Researcher: The target is a DUF4288 domain-containing protein from Chitinophagaceae: MHWFVAKVVYQIIVGDGNHTPQFDEQIRLVSAVTKKDALAKAHEIGIQEQYAFKNHQQEMVNWKFINVPEIYTLDQLTDGMELYSRIEEPGDPKSYVAWLQTKSAQLQEQPVAELH

The starting nanobody, numbered sequentially along its chain, is: EVQLQASGGGLVQAGGSLRLSCAASGRTSNLKSMAWFRQAPGKEREFVTAIELLSGRTSYTDSVKGRFTISRDNAKNTVYLEMNSLKPEDTAVYYCATGPGFFVNEERARYLAEYWGQGTQVTVSS

Modeller: All structures and binding changes here are computed predictions, not laboratory measurements.

Researcher: What does Ser55Thr in the binder's CDR2 do?

Modeller: Computed binding stays about the same, so the edit is not kept. Both side chains only graze target Leu107, and the extra methyl group finds nothing new to touch.

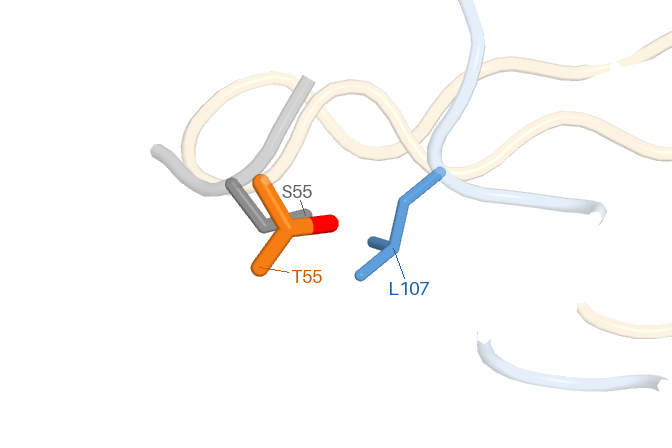
Ser55Thr beside target Leu107, with the old side chain gray, the new one orange and the target residue blue. Only one of the repeated predictions is pictured each time, with dashes for its possible hydrogen bonds; some don't hold up in repeat predictions, and the text doesn't count them.

Researcher: And Arg57Tyr+Glu114Asp, in CDR2 and CDR3?

Modeller: That variant is predicted to bind far worse and is dropped. In the parent sequence, Arg57 lies against target Gln106 and Leu107, while Glu114 hydrogen-bonds to target Tyr51 and rests on it and Phe53. The shorter aspartate might not reach Tyr51, but the variant cannot be placed reliably, and this trial does not separate the edits.

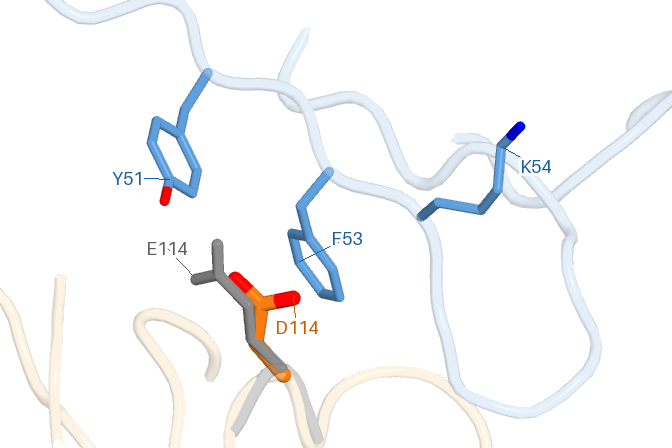
Glu114Asp laid onto the earlier pose, with target Tyr51, Phe53 and Lys54.

Researcher: What about Glu114Tyr alone?

Modeller: Computed binding goes down sharply, so Glu114 stays. The new geometry is uncertain, but a bulky ring may be unable to reproduce glutamate's fit and hydrogen bond at target Tyr51.

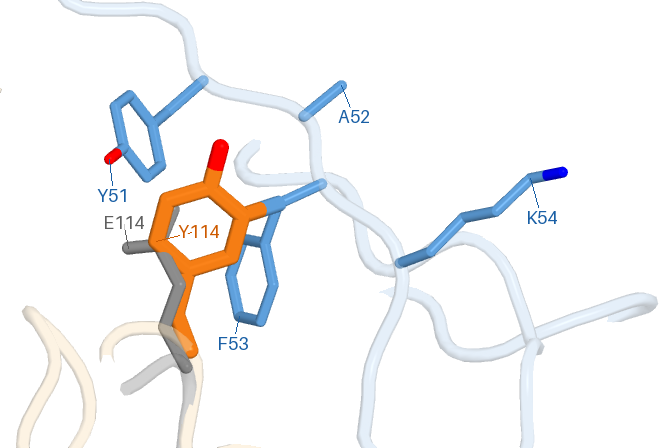
Glu114Tyr with target Tyr51, Ala52, Phe53 and Lys54.

Researcher: How does Pro100Ile+Leu112Met fare in CDR3?

Modeller: It is predicted to destabilize the complex and is set aside. Binder Pro100 sits against the target's aromatic Tyr51, Phe53 and Trp63, and binder Leu112 also meets Trp63. Both replacements are hydrophobic, which suggests that shape matters too, though there is no dependable pose to show how.

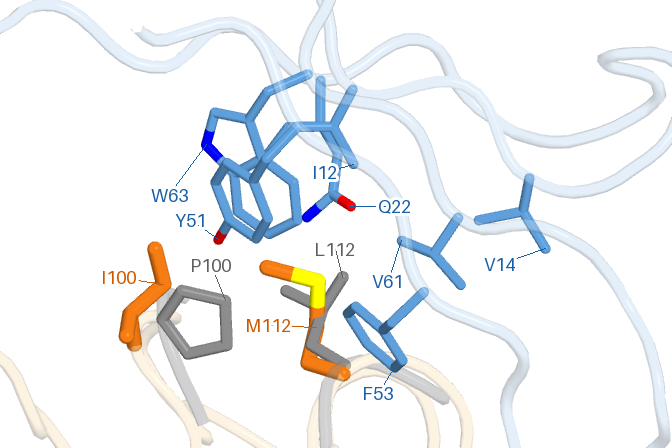
Pro100Ile+Leu112Met with target residues including Tyr51, Phe53 and Trp63.

Researcher: What happens with Arg57Tyr+Thr58Tyr in CDR2?

Modeller: The pair is predicted to bind better and becomes the parent sequence. Arg57 held a positive charge near Lys103 on a target helix, whereas neutral Tyr57 lies against Lys103 and Gln106, plausibly relieving repulsion. Tyr58 keeps a backbone hydrogen bond to target Gln106 and adds packing there. The pose also shifts, and neither edit can take the credit alone.

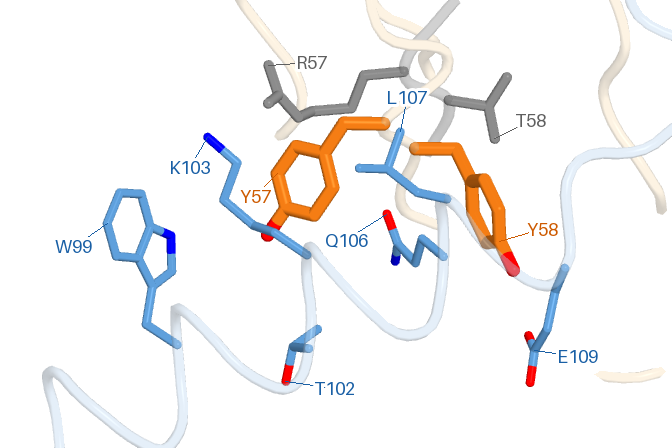
Arg57Tyr+Thr58Tyr with target residues including Lys103, Gln106, Leu107 and Glu109.

Researcher: And Val104Ile in CDR3?

Modeller: Predicted binding is essentially unchanged, so valine remains. Neither side chain makes lasting contact with the target.

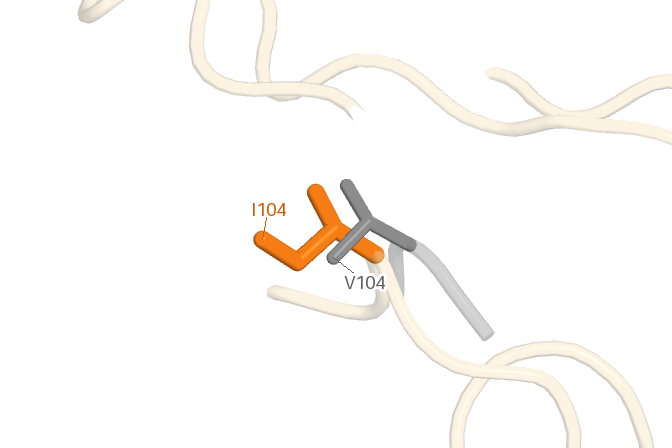
Val104Ile, with no target residue close enough to draw.

Researcher: What comes of Pro100Arg+Arg110Ser in the same loop?

Modeller: Computed binding holds about level, and neither edit is kept. Arg100 touches target Tyr51 but loses proline's contacts with Phe53 and Trp63. Ser110 makes a backbone hydrogen bond to target Gln57, which Arg110 only brushed, and binder Tyr111 gains contact with target His19. The gains and losses may cancel.

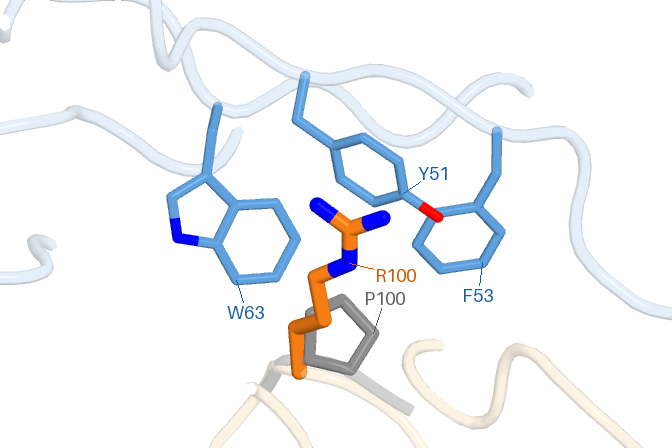
Pro100Arg with target Tyr51, Phe53 and Trp63.

Researcher: And Phe102Ser+Arg110Ser, also in CDR3?

Modeller: Computed binding goes up, and both edits join the parent sequence. Ser110 again bonds to target Gln57, and binder Tyr111 meets target His19. Binder Lys32 in CDR1 also regains the salt bridge to target Asp24 that it had at the start. Position 102 has no persistent contact before or after. Ser110 may pay off when Pro100 is intact, but an indirect effect of Ser102 is also possible.

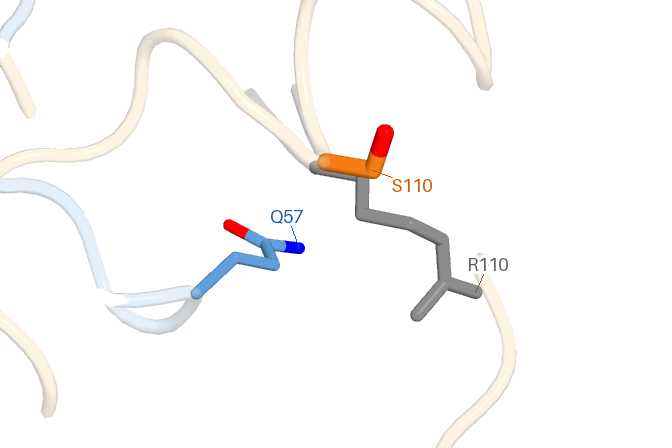
Arg110Ser with target Gln57.

Researcher: What does the CDR3 pair Pro100Val+Tyr111Asn do?

Modeller: It is predicted to bind worse and is discarded. Val100 reaches target Tyr51 and Trp63 but not Phe53. Asn111 keeps the contact with target Val14 and the backbone hydrogen bond to Asn55, but loses His19. Binder Ser110's bond to target Gln57 goes too. Reduced packing at either edited position could be responsible.

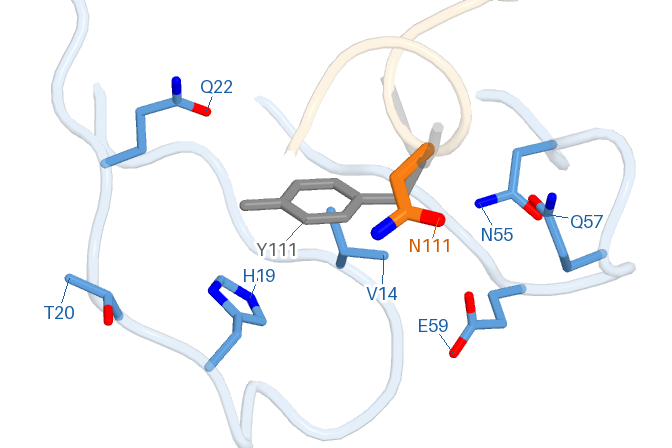
Tyr111Asn with target residues including Val14, His19 and Asn55.

Researcher: How about Tyr58Thr+Arg108Gly, in CDR2 and CDR3?

Modeller: Computed binding goes down, so the parent sequence stands. Thr58 hydrogen-bonds to target Gln106 but lacks tyrosine's packing there and the hydrogen bond that Tyr58 now makes to target Glu109. Gly108 gives up arginine's contact with target Gln22, and binder Ser110 loses its bond to Gln57. Both edits shrink side chains at the interface, so either may contribute.

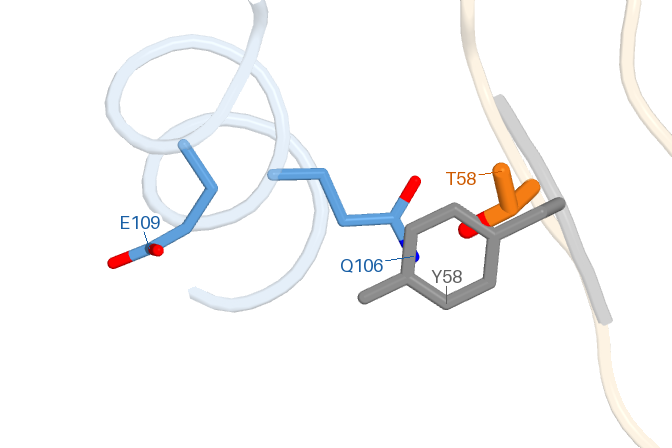
Tyr58Thr with target Gln106 and Glu109.

Researcher: What is the effect of Tyr111Glu alone?

Modeller: It makes little difference to predicted binding, and Tyr111 stays. Glutamate preserves the contact with target Val14 and the backbone bond to Asn55, but loses His19 and sits near negatively charged Glu59. Binder Ser110 and Trp116 lose their links to target Gln57 and His56, respectively. Binder Arg108 may compensate, with new hydrogen bonds to target His19 and the Thr20 backbone.

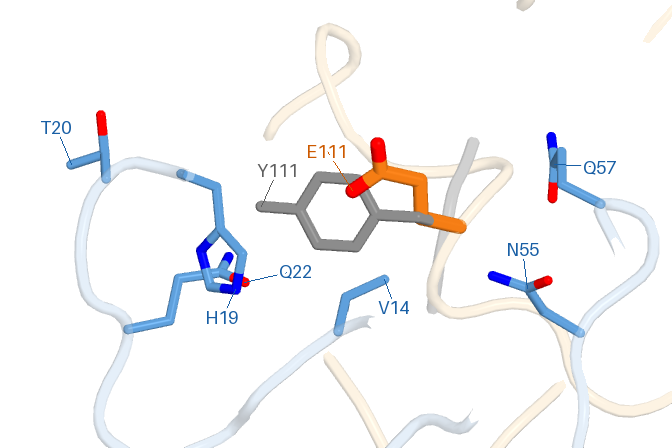
Tyr111Glu with target residues including Val14, His19, Thr20 and Asn55.

Researcher: And Gly101Pro+Glu114Leu in CDR3?

Modeller: These edits are predicted to destabilize the complex greatly and are not kept. Gly101 only skims target Trp63, but proline could restrict the loop's backbone, while leucine cannot make Glu114's hydrogen bond to target Tyr51. Without a trustworthy pose, both explanations are tentative.

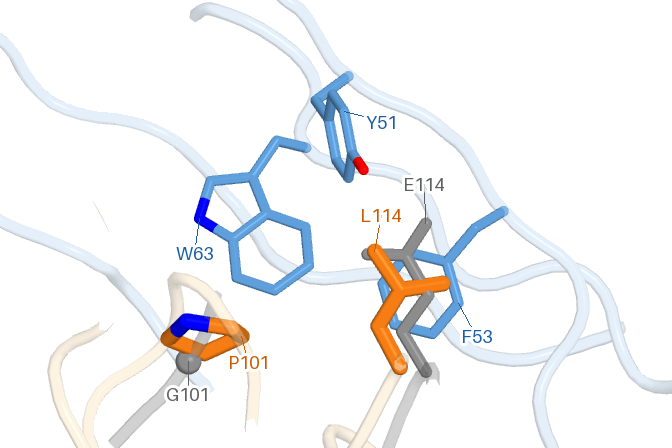
Gly101Pro+Glu114Leu with target Tyr51, Phe53 and Trp63.

Researcher: What does Pro100Ala do by itself?

Modeller: It is predicted to bind worse, so proline remains. Alanine touches target Tyr51 and Trp63 but misses Phe53. Binder Glu114 also loses its hold on target Tyr51, and the binder's framework Trp116 leaves target His56. Proline's ring seems both to fill the aromatic patch and to position other binder residues.

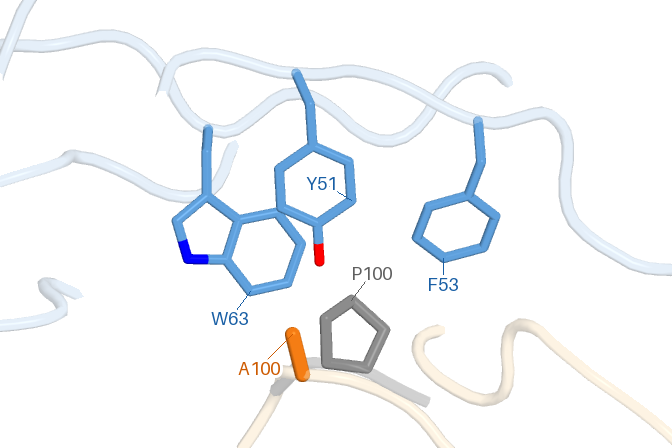
Pro100Ala with target Tyr51, Phe53 and Trp63.

Researcher: How does Ala113Ile+Glu114Leu in CDR3 turn out?

Modeller: Computed binding goes down steeply, and the pair is dropped. Ile113, like alanine, hardly reaches target Phe53 and Asn55. Leu114 still lies against target Tyr51 and Phe53 but makes no hydrogen bond, and binder Ser110's bond to target Gln57 disappears. Packing alone may be insufficient at 114, although Ile113 could share the blame.

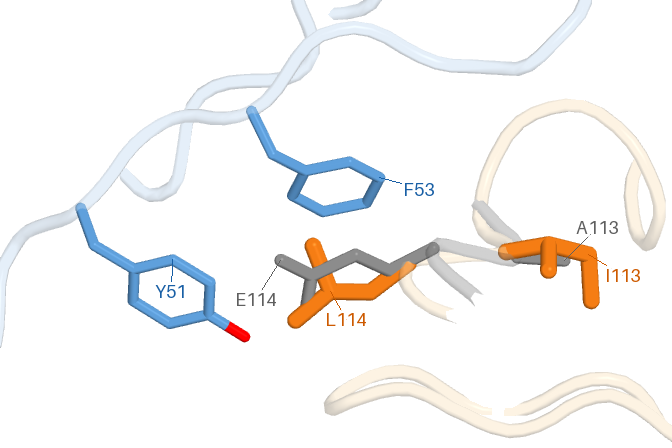
Ala113Ile+Glu114Leu with target Tyr51 and Phe53.

Researcher: And Ala109Pro in CDR3?

Modeller: It is predicted to stabilize the complex and enters the parent sequence. Neither residue steadily touches the target. Binder Glu106 gains a hydrogen bond to target Gln22, while binder Arg108 leaves Gln22, Ser110 loses its backbone bond to target Gln57, and Tyr111 leaves target His19. These contacts do not clearly explain the gain, though proline may stiffen the loop in a useful shape.

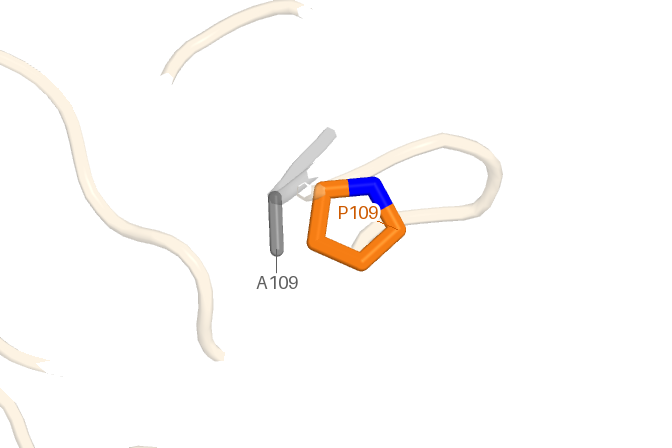
Ala109Pro, with no target residue close enough to draw.

Researcher: Which design is best overall?

Modeller: The one carrying Arg57Tyr+Thr58Tyr+Phe102Ser+Ala109Pro+Arg110Ser. It is predicted to bind far better than the start, with moderate confidence in its modelled interface. Its sequence is: EVQLQASGGGLVQAGGSLRLSCAASGRTSNLKSMAWFRQAPGKEREFVTAIELLSGYYSYTDSVKGRFTISRDNAKNTVYLEMNSLKPEDTAVYYCATGPGSFVNEERPSYLAEYWGQGTQVTVSS

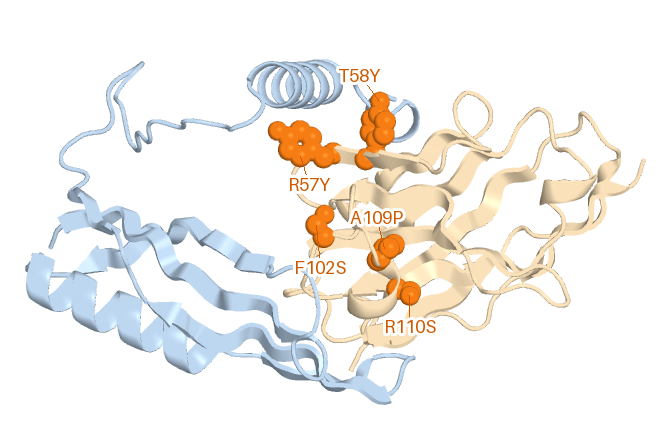
The final complex, with the target pale blue, the binder pale orange and side chains that differ from the start as orange spheres.

Researcher: What does this target want from a binder?

Modeller: At the target's aromatic patch, the predictions favor binder Pro100 against Tyr51, Phe53 and Trp63, with Glu114 both packing and hydrogen-bonding to Tyr51. Along the target's Lys103 to Glu109 stretch, they favor neutral aromatics, with binder Tyr57 and Tyr58 supported as a pair.

Around these, the favored design pairs positive binder Lys32 with target Asp24, and hydrogen-bonds binder Glu106 and the small, polar Ser110 to target Gln22 and Gln57. Binder Arg108, Tyr111 and Trp116 rest on target His19, Val14 and His56, respectively, though position 111 also tolerates glutamate. Proline is favored at binder position 109, perhaps for loop shape.

The predictions argue most strongly against replacing Glu114, since every variant that does so fares far worse. They also discourage aliphatic substitutes for Pro100, trimming Tyr58 and Arg108 together and, more tentatively, placing a positive charge beside target Lys103.